Changing a minibinder against a Bacillales FeS cluster biogenesis protein

The target is an FeS cluster biogenesis domain-containing protein from Bacillales.

Target sequence: MKMNVEQAAALWYKEQMELAEGDALRVFVRLGGCGSVHPGLSLGITKETPRNAGLQQEVEGITFFMEEDNLWYVGDKELRISFDSQYEEISMQVV

Starting minibinder: QEEFDLSGFSEAQQRVIRYYIRLLEENGKSGDYREVKDFMKDVLGMSDEEVRDNMQILMFFIRHQNQ

Structure prediction before any mutation:
Amino acid sequence: MKMNVEQAAALWYKEQMELAEGDALRVFVRLGGCGSVHPGLSLGITKETPRNAGLQQEVEGITFFMEEDNLWYVGDKELRISFDSQYEEISMQVV
Amino acid sequence: QEEFDLSGFSEAQQRVIRYYIRLLEENGKSGDYREVKDFMKDVLGMSDEEVRDNMQILMFFIRHQNQ
Repeated sequence: MKMNVEQAAALWYKEQMELAEGDALRVFVRLGGCGSVHPGLSLGITKETPRNAGLQQEVEGITFFMEEDNLWYVGDKELRISFDSQYEEISMQVV
Repeated sequence: QEEFDLSGFSEAQQRVIRYYIRLLEENGKSGDYREVKDFMKDVLGMSDEEVRDNMQILMFFIRHQNQ
């Protein structure tokens, strides 16, 4: 399993959430909502100091991480966080 | 508004479902998996196996409420 955060997505979060170098974002499983991979599940993201990180990547000085007990959502695939410049929005996908 | 009929669920399952509903109603939270898991373990004293079983039941409830 891998995490792949595009530079553009990291910069977008850095600007939108006014993040500093060394800040971290937790990507987590949400129970409910309109998820695409698992019915009734989706992904959320929030600023949080890392604890129990099982998957992580540092991009543009920001650490993106997912806790070990959420990794089943990704399985043997890749968590991809990208920025769509046409619609100016973030996409979080398991591919 | 209308209260859900939970009589088909065990007492523990009903406590989990009610907690999840409160989590959604408060502060617009999305039902963070970690929050529900921690409730099952720390408040209800569930074992790891019980947490897995009850999480599956909660996910079943969620899918049928979204239809």

None of these binders has been made or tested, so every structure and binding effect here is a prediction.

Round 1 makes two changes in the binder's third helix, M55R and I62V. Both original side chains rest against the target's L31. The variant's predicted interaction gains strength over the starting design, making it the current lead. R55 now lies against target W72 and V62 against target G40, while binder Y20 gives up its hydrogen bond to the L31 backbone. Arginine's long, charged side chain often pairs well with a tryptophan ring, which may help, but this round cannot divide the credit.

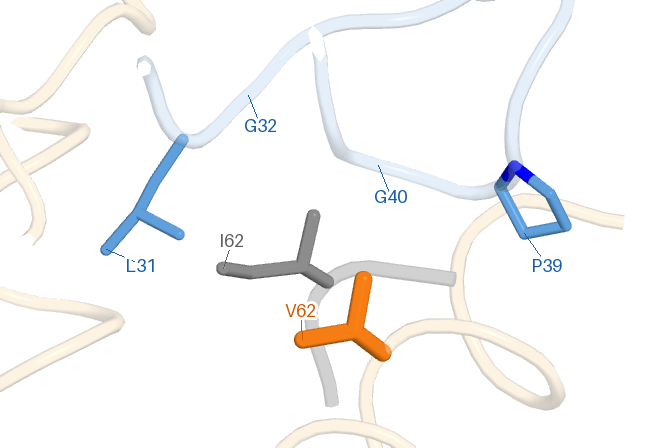
I62V near target L31, G32, P39 and G40, with the old side chain gray, the new one orange and target residues blue. These views use one predicted model apiece and draw its polar contacts as dashes; only those that persist from model to model count as bonds in the text.

Round 2 tries V62R, replacing the valine that sits on target G40. This sequence is predicted to bind more loosely than the current lead, so V62 stays. The arginine only grazes target P39, and binder Y33 loses its packing on target L31. A compact, nonpolar side chain probably fits this glycine-containing loop better than a long, charged one.

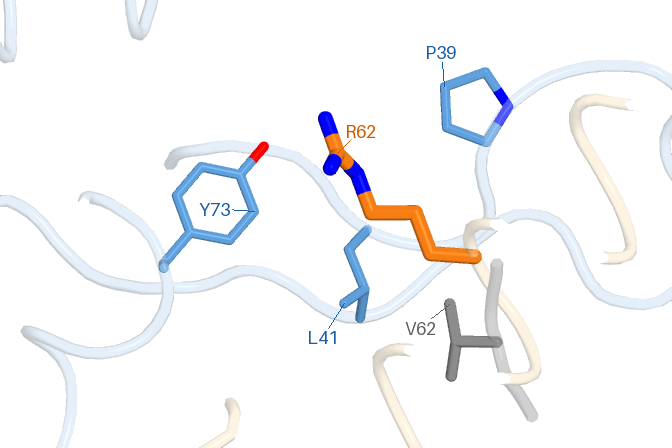
V62R with target P39, L41 and Y73, the old binder overlaid on the new pose.

Round 3 combines R55M and N66M. R55 leans on target W72, and N66, near the binder's C-terminus, brushes target G40. The computed outcome is a loss of binding, and neither change is kept. M55 makes only glancing contact with target L31, and M66 finds no lasting partner. Binder Y20 regains its hydrogen bond to the L31 backbone, but that apparently does not make up for the lost contacts.

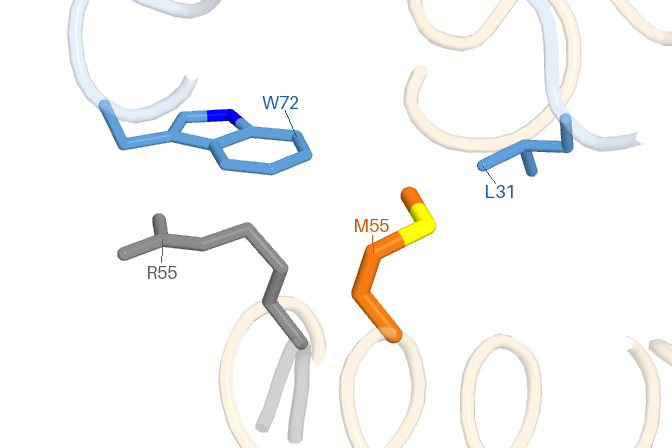
R55M beside target L31 and W72.

Round 4 is S30T, in the loop before the binder's second helix. In the current lead, the serine only skims target R30 and L31. The modelled interaction gains strength, and this variant becomes the current lead. T30 packs against target R30 and hydrogen-bonds to the L31 backbone. Threonine keeps the hydroxyl and adds a methyl group, which plausibly supplies some packing and steadies the loop.

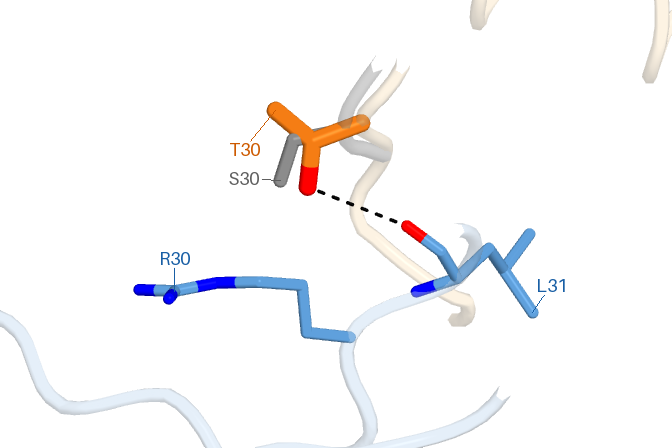
S30T beside target R30 and L31.

Round 5 pairs D32Y with Y33L. Binder D32 forms a salt bridge with target R26 and rests on F28. Binder Y33 shares a backbone hydrogen bond with target V29 and nestles against V29, L31 and W72. The sequence is expected to bind far more loosely, and is dropped. No reliable bound arrangement emerges, so there are no new contacts to read. Losing the negative charge, the aromatic ring at 33, or both could be responsible.

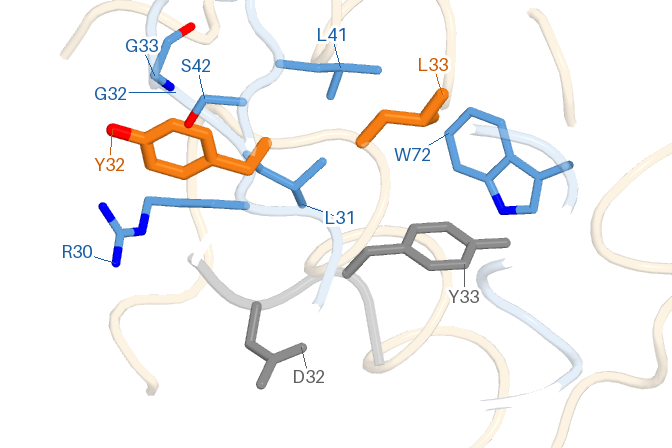
D32Y and Y33L overlaid on the earlier pose, with target R30, L31, G32, G33, L41, S42 and W72.

Round 6 makes the single change D32E, at the aspartate that contacts target R26 and F28. The predicted outcome is a large loss of binding, so D32 remains. The binder docks differently, with E32 just brushing target L31. Since the charge is the same and the side chain is only one methylene longer, the likely lesson is that aspartate's exact reach or local geometry matters.

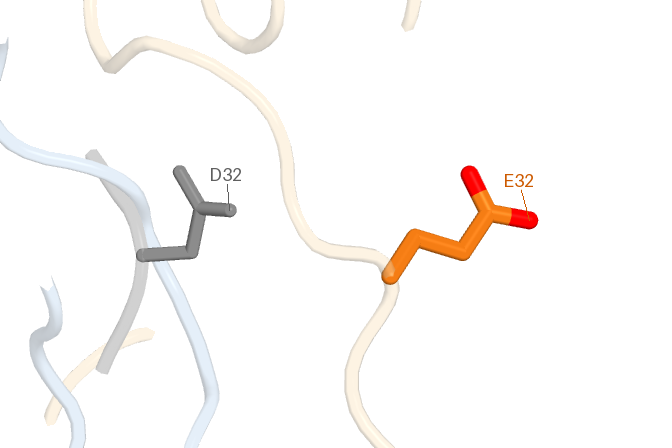
D32E, with the old binder overlaid on the new pose and no target residue close enough to draw.

Round 7 brings R34E and K37L to the binder's second helix. R34 forms salt bridges with target E48 and E67 and packs against E67 and R26, despite sharing R26's positive charge. K37 rests on target D69 and forms a salt bridge with it. The computed interaction loses a great deal of strength against the current lead, and the pair is discarded. The binder's placement becomes uncertain. Removing both positive charges and adding a negative one presumably suits this acidic patch poorly, though the two effects cannot be separated.

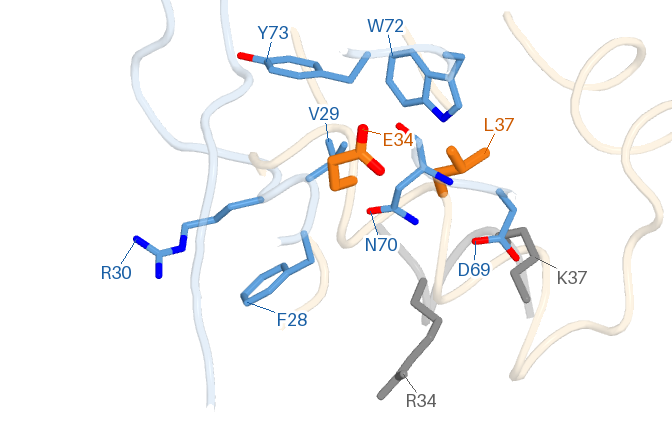
R34E and K37L overlaid on the earlier pose, with target F28, V29, R30, D69, N70, W72 and Y73.

Round 8 tests G31E, at a binder loop glycine whose backbone hydrogen-bonds to that of target L31. The sequence is predicted to bind more loosely, so the glycine stays. The backbone bond survives, and binder M59 picks up packing on target W72, but T30 loses its hydrogen bond to L31. Glycine may allow a loop shape that is harder to hold with a side chain present.

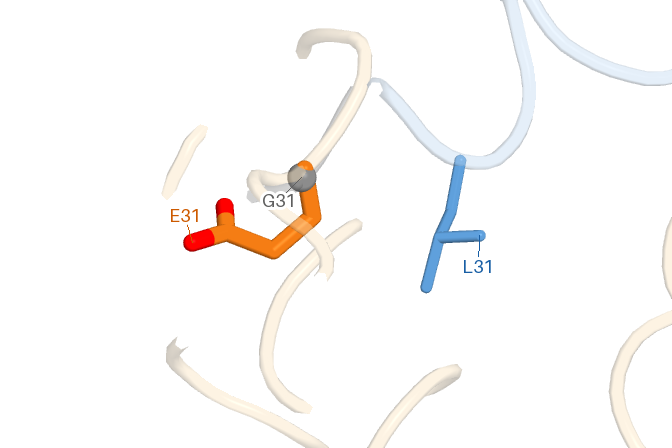
G31E beside target L31.

Round 9 is H64R, at a third-helix histidine with no persistent target contact. The modelled outcome is a gain in binding, and the variant takes over as the current lead. R64 has no persistent contact either, although nearby binder N66 now settles against target G40. Arginine favors helices more than histidine does and might steady this end of the binder, but the contacts do not establish the cause.

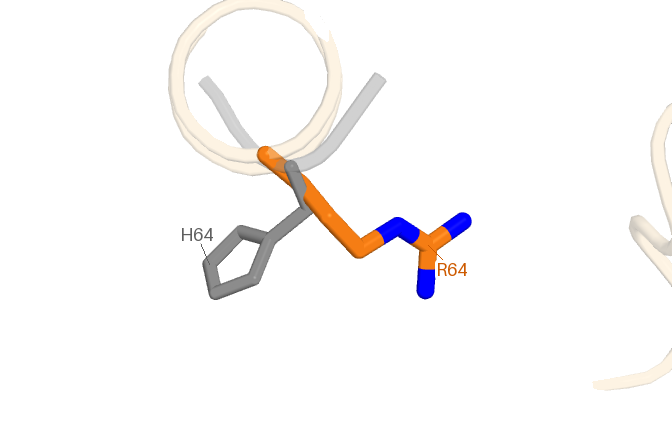
H64R, with no target residue close enough to draw.

Round 10 combines K29D and R34Q. Binder K29 lightly touches target L31 and G32, while R34 bridges to target E48 and E67. The predicted interaction loses strength against the current lead, and neither change carries forward. D29 makes a backbone hydrogen bond with target G33, and Q34 hydrogen-bonds to target D69 and N70. Binder D38 gains a salt bridge with target R51 but comes close to the like-charged D69. Meanwhile, T30 loses its bond to target L31, and N66 leaves target G40. The new polar contacts seem a poor trade for the old ones.

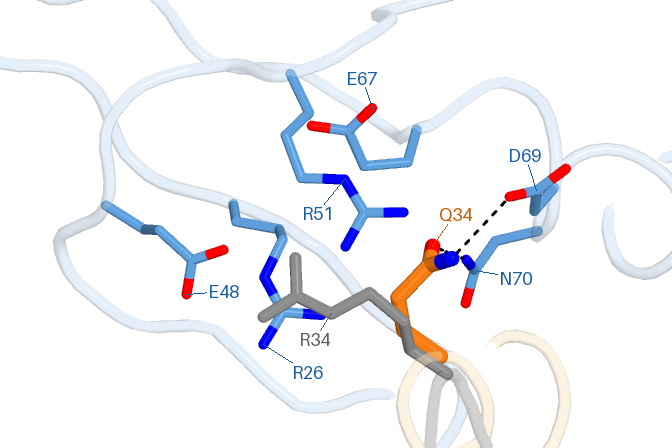
R34Q with target R26, E48, R51, E67, D69 and N70.

Round 11 pairs R34Q with K41R. Again R34 is the partner of target E48 and E67, whereas binder K41 has no regular contact with the target. This sequence is expected to bind much more loosely and is set aside. It yields no dependable docked structure. The missing R34 salt bridges are the natural suspect, but this pair does not rule out an effect of K41R.

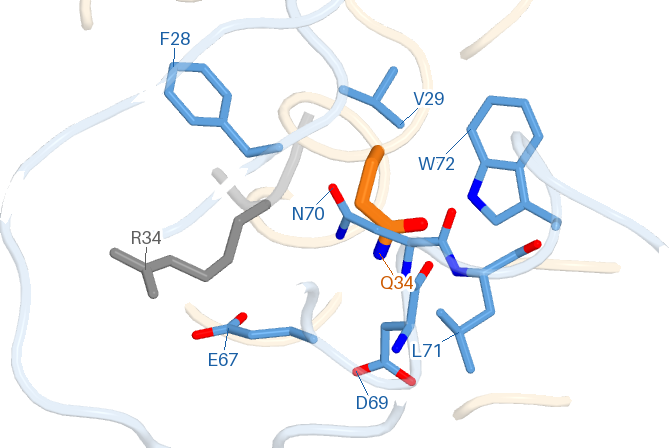
R34Q overlaid on the earlier pose, with target F28, V29, E67, D69, N70, L71 and W72.

Round 12 tries T30G, at the threonine that hydrogen-bonds to the backbone of target L31. The computed outcome is a large loss of binding, so T30 stays. The glycine only skims target R30, L31, G32 and G33, and binder N66 loses its packing on target P39. Together with round 4, this suggests that the loop benefits from both a hydroxyl and a little bulk here, and glycine may also leave it too flexible.

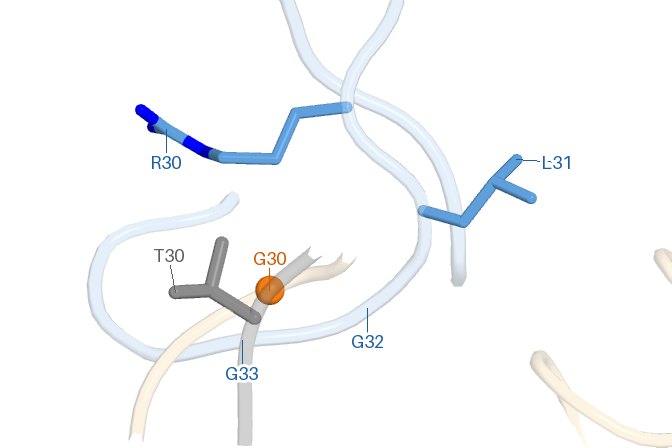
T30G with target R30, L31, G32 and G33.

Round 13 makes R55M alone, replacing the arginine on target W72. The modelled interaction is far weaker than the current lead's, and R55 is retained. The binder shifts, with M55 and V36 packing on target L31 and Y20 bonding to its backbone. T30 loses its own bond to L31, while V62 and N66 come away from target G40 and P39. This isolates position 55 and suggests that arginine against W72 helps set the position of the whole binder.

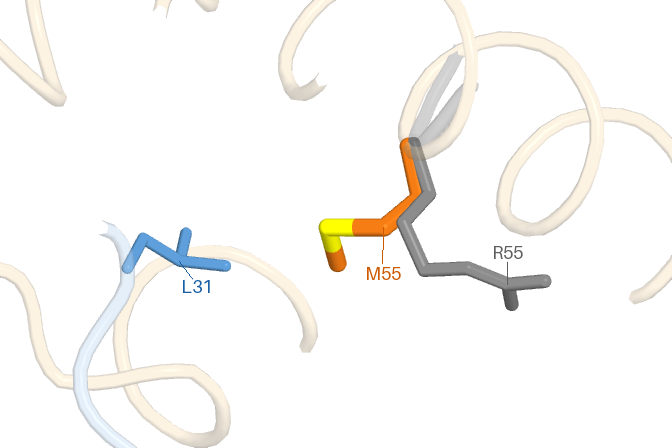
R55M with target L31, the old binder overlaid on the new pose.

Round 14 takes R34Q by itself, changing the residue that pairs with target E48 and E67. The sequence is predicted to bind far more loosely, and the current lead stands. No trustworthy binding position is found. Neutral glutamine cannot form salt bridges, so the positive charge probably matters despite the nearby target R26. The milder loss in round 10 hints that K29D partly compensated by supporting other contacts.

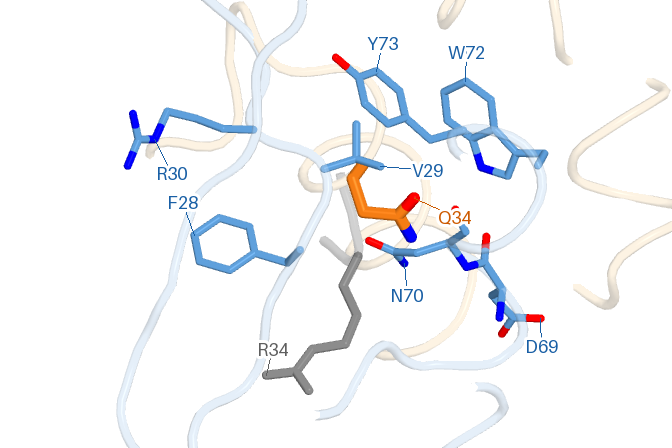
R34Q overlaid on the earlier pose, with target F28, V29, R30, D69, N70, W72 and Y73.

Round 15 is R55Y, again at the arginine resting on target W72. The predicted outcome is a large loss of binding, so the change is dropped. Where the binder sits is now unclear. Since neither methionine nor tyrosine substitutes well, this site seems to favor arginine's mix of length and charge over nonpolar or aromatic bulk.

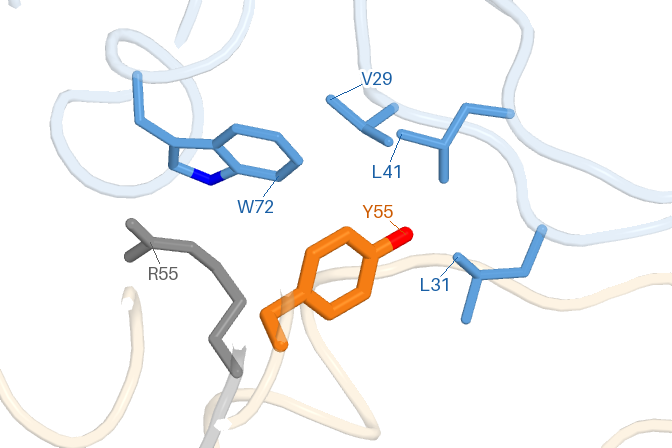
R55Y with target V29, L31, L41 and W72.

Round 16 combines Y33A and K37I. Y33 packs against target V29, L31 and W72, and K37 pairs with target D69. The computed interaction loses much of its strength against the current lead, and neither change is kept. There is no convincing docked arrangement to inspect. Alanine cannot fill the tyrosine's space and isoleucine cannot form the salt bridge, so either or both may be to blame.

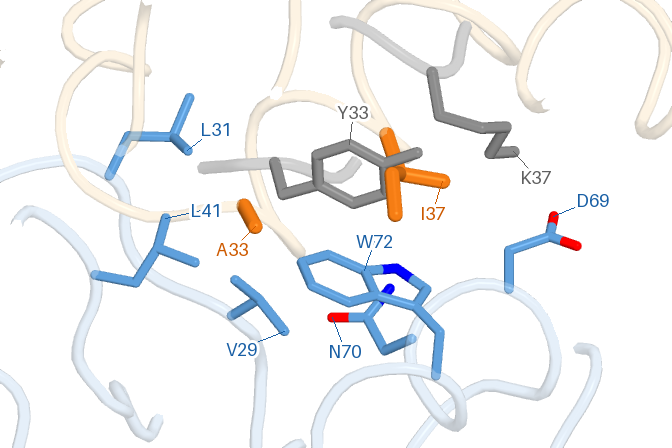
Y33A and K37I overlaid on the earlier pose, with target V29, L31, L41, D69, N70 and W72.

The best design overall is the one from round 9, carrying S30T, M55R, I62V and H64R. It is predicted to bind far better than the starting design, with a confidently modelled interface.

Final minibinder: QEEFDLSGFSEAQQRVIRYYIRLLEENGKTGDYREVKDFMKDVLGMSDEEVRDNRQILMFFVRRQNQ

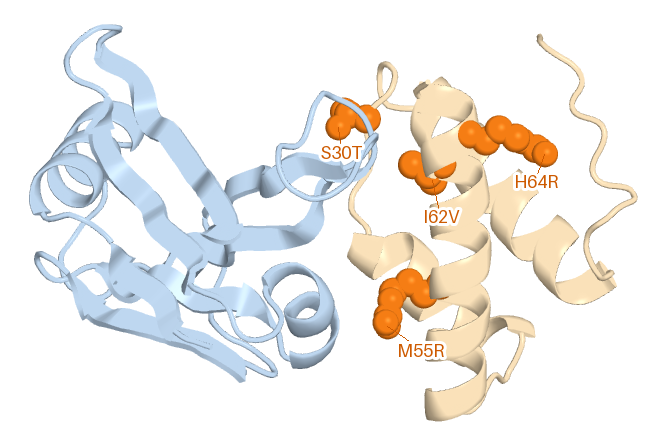
The final complex, with the target pale blue, the binder pale orange and side chains that differ from the start as orange spheres.

For this target, the predictions favor a binder that grips the segment around V29 and L31 through both hydrogen bonds and packing. On the binder, that means threonine at 30, glycine at 31 and tyrosine at 33, with Y20 and L24 also covering target L31. They favor matched charges alongside: a short aspartate at 32 for target R26, arginine at 34 for E48 and E67, and lysine at 37 for D69. The case for Y33 and K37 is less direct, since neither was changed alone.

In the third helix, the predictions favor arginine at 55 against target W72, supported by M59 on L41 and W72. A compact valine at 62 joins R63 and N66 along the target's P39–G40 loop, and arginine at 64 appears to help indirectly. They argue against lengthening D32, neutralizing or reversing the charge of R34, removing the side chain at 30, putting glutamate at 31 or arginine at 62, and trading R55 for methionine or tyrosine.